# Antibody variants against a gammaproteobacterial DUF6908 domain-containing protein

Target sequence: MKTVFEKNYDLMVKLGIILEDNTVPSYRKSISSGVMDLVVERNELTDGFNDQKCIGFSIAHYFVQCGDLCSDPIMEILYYPDTNMVEAYSFEMSLPPMYEVVYPLPGKVNVKAKKSQNSFLHSWLNNLVAQGHGVKWEDRSAAA

Starting Fv, numbered sequentially along each chain: VH: EVQLQESGPSLVKPSQTLSLTCSVTGDRVLMRYWSWIRKFPGNKLEYMGYINMLGLTNYHPSLKSRISITRDTSKNQHYLQLSSVTTEDTATYYCANTKGDYWGEGTLVTVSA VL: DIVLTQSPATLSVTPGDSVSLSCRASQSVEEDLHWYQQKSHESPRLLIKYVDVRLSGIPSRFSGSGSGTDFTLSINSVETEDFGMYFCQQKYELPYTFGGGTKLEIK

Predicted structure:
């Protein structure tokens, strides 16, 4: 039986967030009619976490309020290419302002946050599939 | 509004350790990757390294033997230490988030006898 | 290390002119190329990320183009507030590097 970490990996491949060559694009925006755009952005390499190869990236819905770019939400994700697993490690919203991290200190884990964020991620990825995300990607050369 | 402010001595003697503090308001140090960048006389920028959200660091290879980037998430600060400085380390030092959309004001550090 | 070569070193223009600033990488950086502005006595300001993604609040007269090794920052109808230094940065591989800069100055 697959863990939530393996299921979320599968969903991210299905959505084209993680590509079939086990890479994450530096920046992509998925567009689907009538719903918020999904922005995927690769972070700097995080190799060596738990002695594993690890790629960090964010997934987010953004909106503009009073000239400010706001998130609803943004999640930071750790991808483990050697084992085809992903985990959420932070959640943040701008309105209302809130945030939560899974790894608040070296060697520490917030077990409740780990469970709730990875469960939320699973639900969110399924909603993105249902919304038709991962089919149409913004052409960056046409963006002005 | 996110604001970053560097603080520390403006004059350091050769062979000493340069220590700078970046104080962050309007954002949580725990929630971002944080970088140090320096600008030499003559407008040359050098990316020194970063600390990520997990507390892991990556450094410019030429600095790796003498640089340390650390953070204190309870004080909402991150730090640069550069040991064994020479006059060639004279530069304006900036802290920034690693995405680059927030920068401190910069602090000039002169290394002189 | 990936070397970014910016040209020209200095651009002297009058307000209203349109200009292009070049950044050439010693090897492909794919789309991990970013543009900064630094005015006198100010910190660097990120204008454009990933070649052509303009940050919120950056005027539409700024645009970026290119791929791989050759990149351009374009400023359509330069305004007096645009004078200063412009740097490209690659974040494709460590160590991350900056170009030597282009100074945009009033003629």

All structures and binding outcomes here are computed predictions, with no experimental measurements behind them.

## Step 1: light K49R/D52T

If light K49R/D52T is introduced, binding is predicted to weaken greatly. In the starting design, which remains the incumbent, framework K49 forms a salt bridge with target E41, and D52 in CDR-L2 forms one with target R140. Threonine gives up the negative charge, while arginine reshapes the positive one. The variant has no reliable pose, and neither swap can be blamed individually.

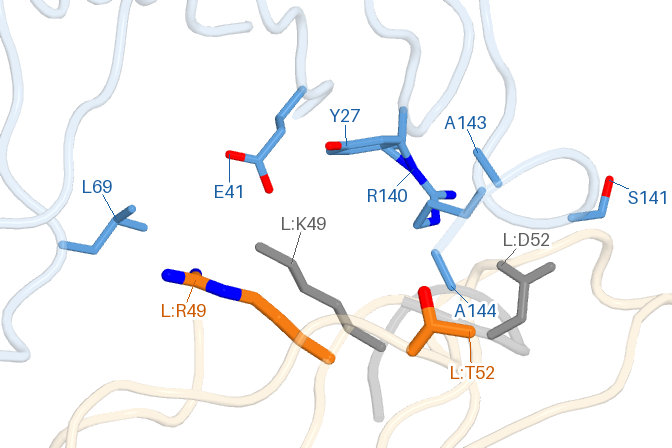
Light K49R/D52T near target E41 and R140, with old side chains gray, new ones orange and target residues blue. The close-ups each come from a single predicted structure, whose polar contacts are dashed; the discussion ignores those that don't recur across predictions.

## Step 2: light D32H

For the complex, light D32H is predicted to be a strongly affinity-reducing change. D32 in CDR-L1 pairs with target R42, whereas the largely neutral histidine only grazes R42 and target S26. Hydrogen bonds appear elsewhere, but apparently cannot make up for the salt bridge.

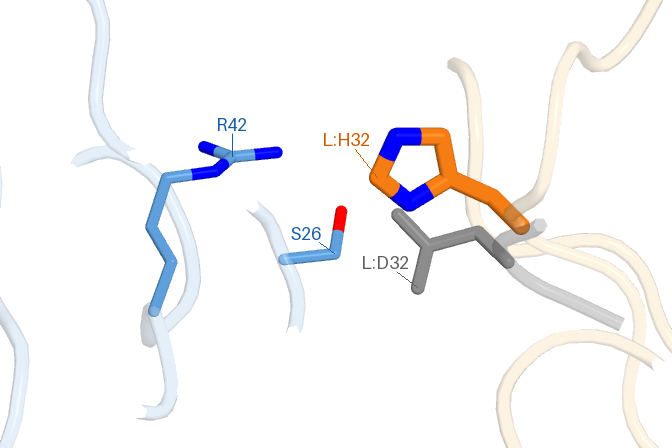
Light D32H with target S26 and R42.

## Step 3: light Y50E

With light Y50E, predicted affinity falls far below the incumbent's. This CDR-L2 tyrosine lies against target S26, Y27 and E41, hydrogen-bonds to E41, and reaches target R140 through a backbone hydrogen bond. The variant cannot be placed with confidence. Glutamate removes the ring and would probably repel E41.

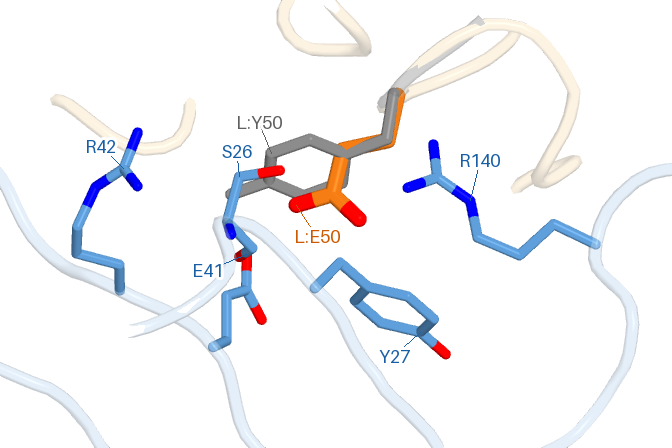
Light Y50E laid onto the earlier pose, with target S26, Y27, E41, R42 and R140.

## Step 4: light K49L

If light K49L is introduced, binding is expected to weaken sharply. Leucine cannot reproduce the lysine's salt bridge to target E41, and no dependable pose emerges. Although it belongs to the framework, K49 appears to supply a charge the interface needs.

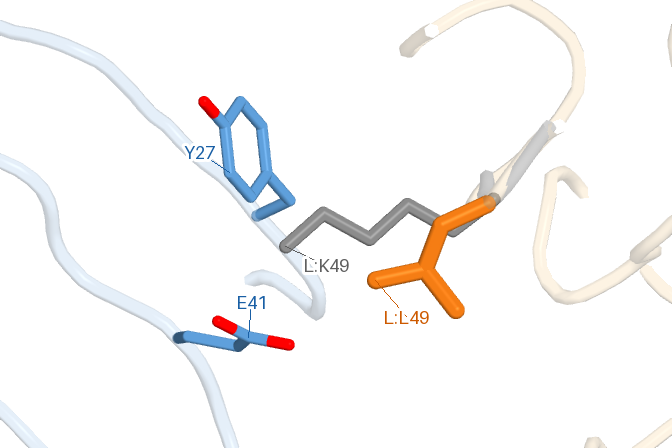
Light K49L laid onto the earlier pose, with target Y27 and E41.

## Step 5: heavy L54S

Heavy L54S is predicted to be a strongly affinity-reducing swap. L54 in CDR-H2 nestles among target F49, L78, Y89 and Y103. The serine variant's pose is uncertain, but so small and polar a side chain would likely leave this hydrophobic patch unfilled.

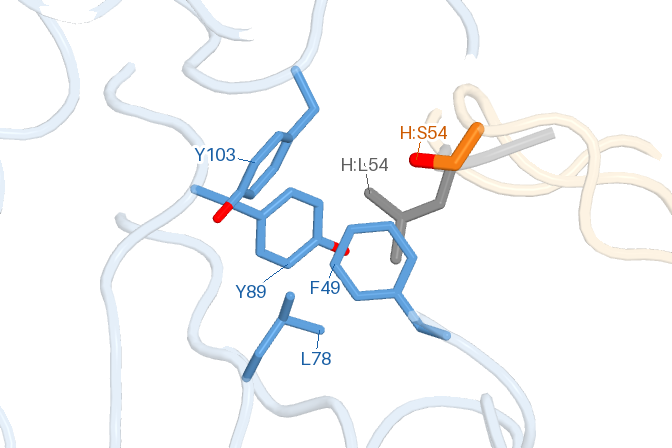
Heavy L54S laid onto the earlier pose, with target F49, L78, Y89 and Y103.

## Step 6: light V53I

With light V53I, predicted affinity decreases relative to the incumbent. Isoleucine keeps this CDR-L2 position's contact with target Y27 and also reaches target R140, but the salt bridge from light K49 to target E41 disappears. The extra bulk may disturb a pairing worth more than the added packing.

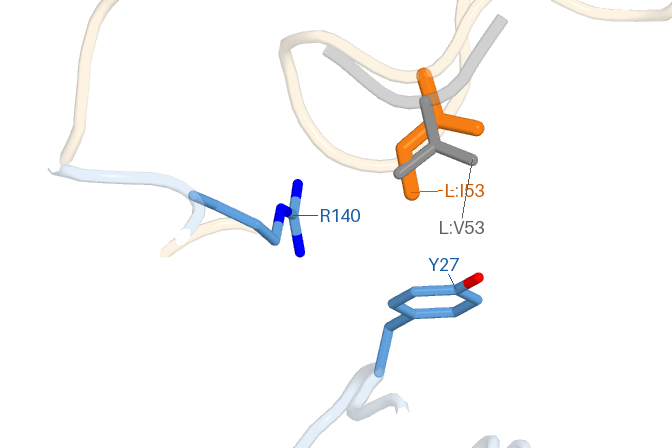
Light V53I with target Y27 and R140.

## Step 7: heavy R32Y/Y50H

If heavy R32Y/Y50H is introduced, modelled binding weakens greatly. R32 in CDR-H1 forms a salt bridge with target E92, which tyrosine cannot do. Y50 in CDR-H2 rests on target E44 and hydrogen-bonds to the backbone of target L45, which the shorter histidine may not reach. No trustworthy pose results, and either swap could be responsible.

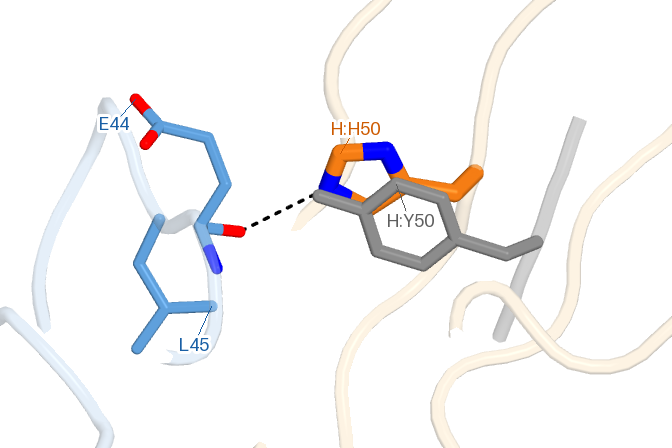
Heavy Y50H with target E44 and L45.

## Step 8: light E31F

For the complex, light E31F is predicted to be an affinity-enhancing change, and it gives the new incumbent. The CDR-L1 glutamate only brushes target S26 and R140, while phenylalanine settles against R140. An aromatic face suits arginine's flat, charged head and aliphatic stem, which plausibly explains the gain.

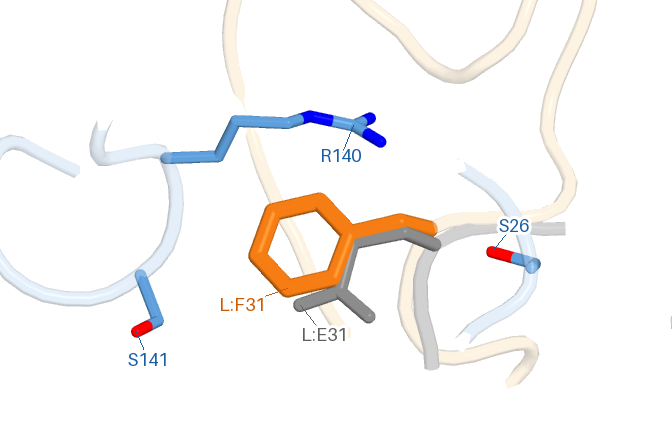
Light E31F with target S26, R140 and S141.

## Step 9: heavy Y33D/T98S

With heavy Y33D/T98S, predicted affinity rises above the incumbent's, and both swaps are carried forward. Y33 in CDR-H1 lies against target N43 and E44; aspartate keeps the E44 contact and hydrogen-bonds to its backbone. In CDR-H3, serine fits against E44 where threonine scarcely meets it.

Heavy M31, M53 and K99 also gain contacts, with target S90, Y89 and E41 respectively, while heavy L54 loses target Y103. Smaller side chains may allow closer seating despite the added acid near E44, but the credit cannot be divided.

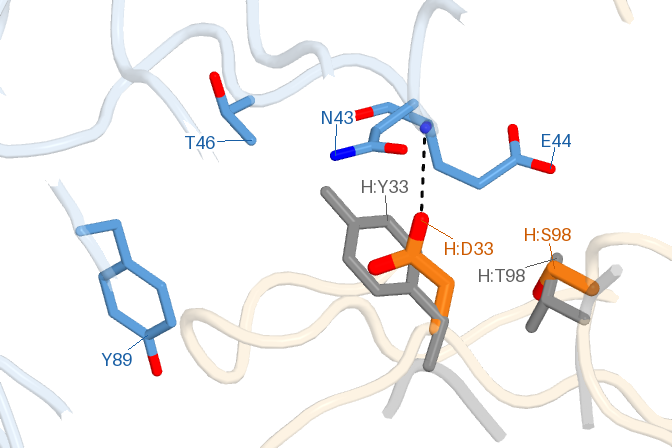
Heavy Y33D/T98S with target N43, E44, T46 and Y89.

## Step 10: heavy G55L

If heavy G55L is introduced, binding is predicted to improve, and this variant becomes the incumbent. The CDR-H2 glycine makes no lasting contact, whereas leucine meets the nonpolar ring of target P106, and neighboring L54 regains target Y103. The wider hydrophobic coverage seems to outweigh losses elsewhere, including heavy D33's hydrogen bond to the target E44 backbone.

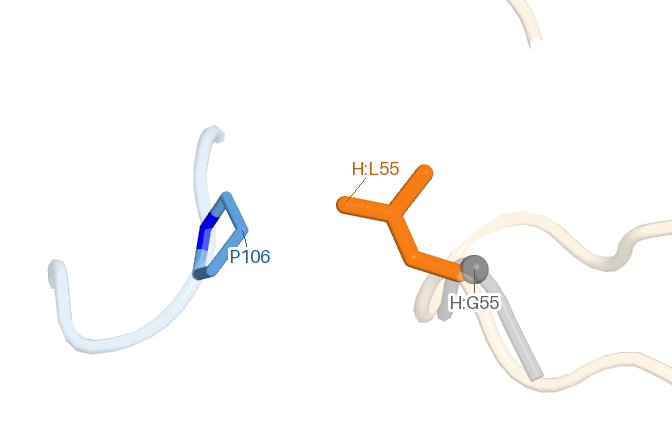
Heavy G55L with target P106.

## Step 11: heavy N52T

Heavy N52T is predicted to be an affinity-reducing swap. N52 in CDR-H2 hydrogen-bonds to the backbone of target L45, while threonine holds no consistent contact, probably because its hydroxyl has less reach. Heavy D33 also sits close to the like charge of target E44, and light Y96 loses its packing against that residue.

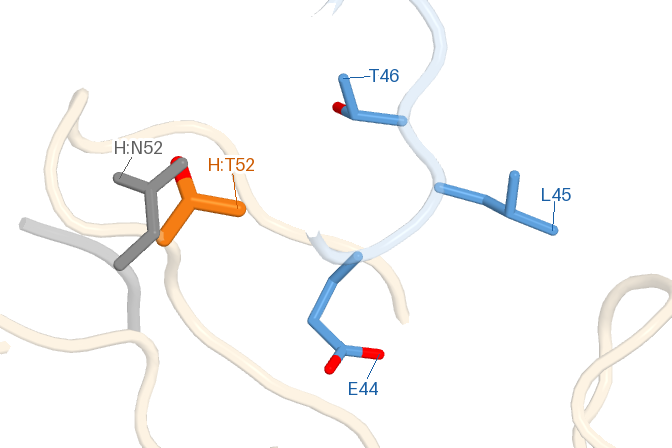
Heavy N52T with target E44, L45 and T46.

## Step 12: heavy Y50N

With heavy Y50N, predicted affinity roughly matches that of the incumbent, which is retained. Asparagine trades the tyrosine's packing on target E44 and its bond to the target L45 backbone for a hydrogen bond to E44. The exchange appears about even, so an aromatic ring seems dispensable here.

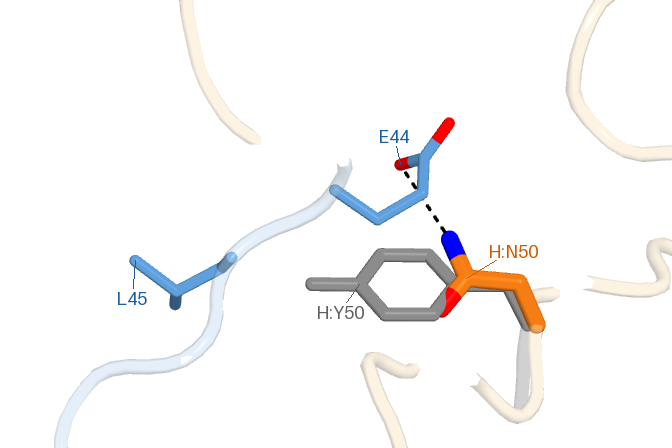
Heavy Y50N with target E44 and L45.

## Step 13: heavy Y50N/L56T

If heavy Y50N/L56T is introduced, binding is expected to weaken. N50 again hydrogen-bonds to target E44. L56 in CDR-H2 covers target T46 and F49; threonine stays on T46 and hydrogen-bonds to it, but leaves F49. Since Y50N alone is about neutral, the decline points to L56T, probably through lost hydrophobic packing.

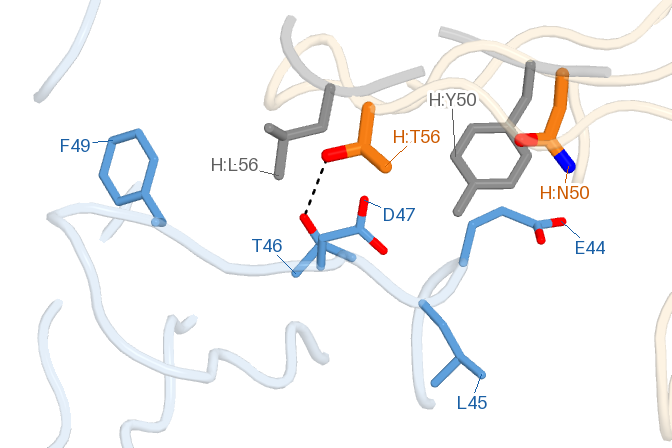
Heavy Y50N/L56T with target E44, L45, T46, D47 and F49.

## Step 14: heavy L56R/light Y50I

For the complex, heavy L56R/light Y50I is predicted to be a strongly affinity-reducing change. Arginine abandons target T46 and F49 for a salt bridge with target D47 and a hydrogen bond to the target G48 backbone. Isoleucine touches target Y27 and R140 and keeps the backbone bond to R140, but loses target S26 and E41. Both swaps remove contacts that earlier steps suggest matter, and their shares are unresolved.

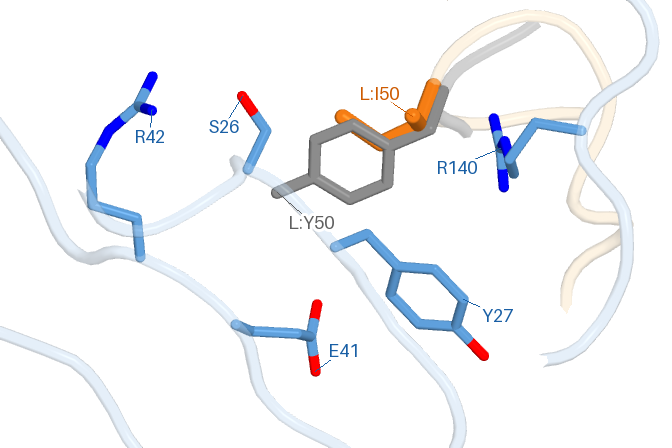
Light Y50I with target S26, Y27, E41, R42 and R140.

## Step 15: light F31D

With light F31D, predicted affinity drops far below the incumbent's. Aspartate replaces the ring's packing against target R140 with a salt bridge to it and a hydrogen bond to target S26. These favorable-looking contacts do not explain the drop. Since glutamate also trails phenylalanine here, aromatic packing may be worth more than a charge pair that must compete with water.

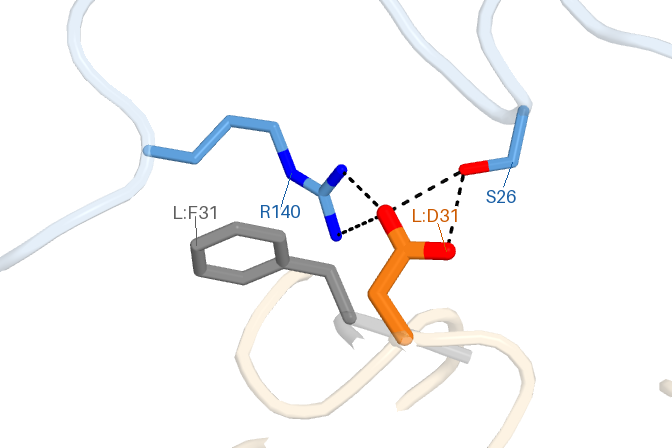
Light F31D with target S26 and R140.

## Step 16: heavy Y50F/light Y50D

If heavy Y50F/light Y50D is introduced, binding is predicted to weaken greatly, and the pose is unresolved. Phenylalanine lacks a hydroxyl to bond with the target L45 backbone, while aspartate replaces the ring beside target Y27 and E41 with an acid. Given light Y50E's result, the light swap is the likelier cause, though it is not tested alone.

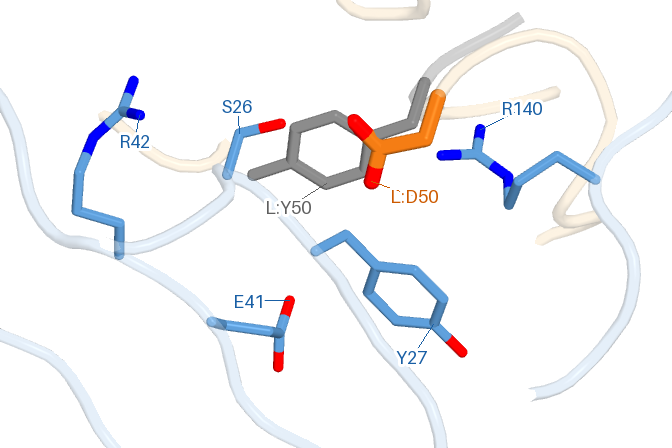
Light Y50D with target S26, Y27, E41, R42 and R140.

## The resulting design

The best design is the incumbent from step 10, combining light E31F with heavy Y33D/T98S/G55L. Its interface is modelled with confidence, and its predicted binding is far better than the starting design's.

Final sequence: VH: EVQLQESGPSLVKPSQTLSLTCSVTGDRVLMRDWSWIRKFPGNKLEYMGYINMLLLTNYHPSLKSRISITRDTSKNQHYLQLSSVTTEDTATYYCANSKGDYWGEGTLVTVSA VL: DIVLTQSPATLSVTPGDSVSLSCRASQSVEFDLHWYQQKSHESPRLLIKYVDVRLSGIPSRFSGSGSGTDFTLSINSVETEDFGMYFCQQKYELPYTFGGGTKLEIK

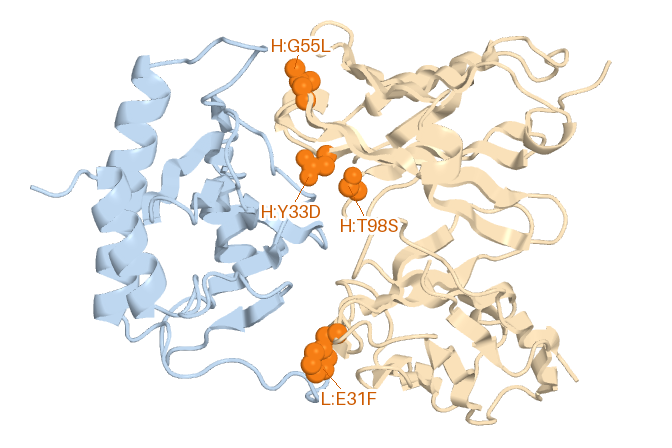
The whole final complex, with the target pale blue, the binder pale orange and side chains that differ from the start as orange spheres.

## What the target wants from a binder

The predictions favor a hydrophobic CDR-H2, with leucine at heavy 54 against target F49, L78, Y89 and Y103, at heavy 55 against P106, and at heavy 56 against T46 and F49. Around the target's E44–L45 loop, they favor asparagine at heavy 52 and the small D33/S98 pair, while heavy 50 accepts tyrosine or asparagine.

On the light chain, they favor aromatic rings: F31 against target R140, and Y50 against target Y27 with its hydrogen bond to E41. They also favor keeping the salt bridges from light K49 to target E41 and light D32 to target R42. Those from light D52 to target R140 and heavy R32 to target E92 look worth preserving, although each is altered only alongside another swap.

The changes to avoid, by these predictions, are acids at light 31 or 50, polar replacements for heavy L54 or L56, and extra bulk at light 53. A new hydrogen bond or salt bridge is no assurance of better predicted binding when it comes at the cost of good packing.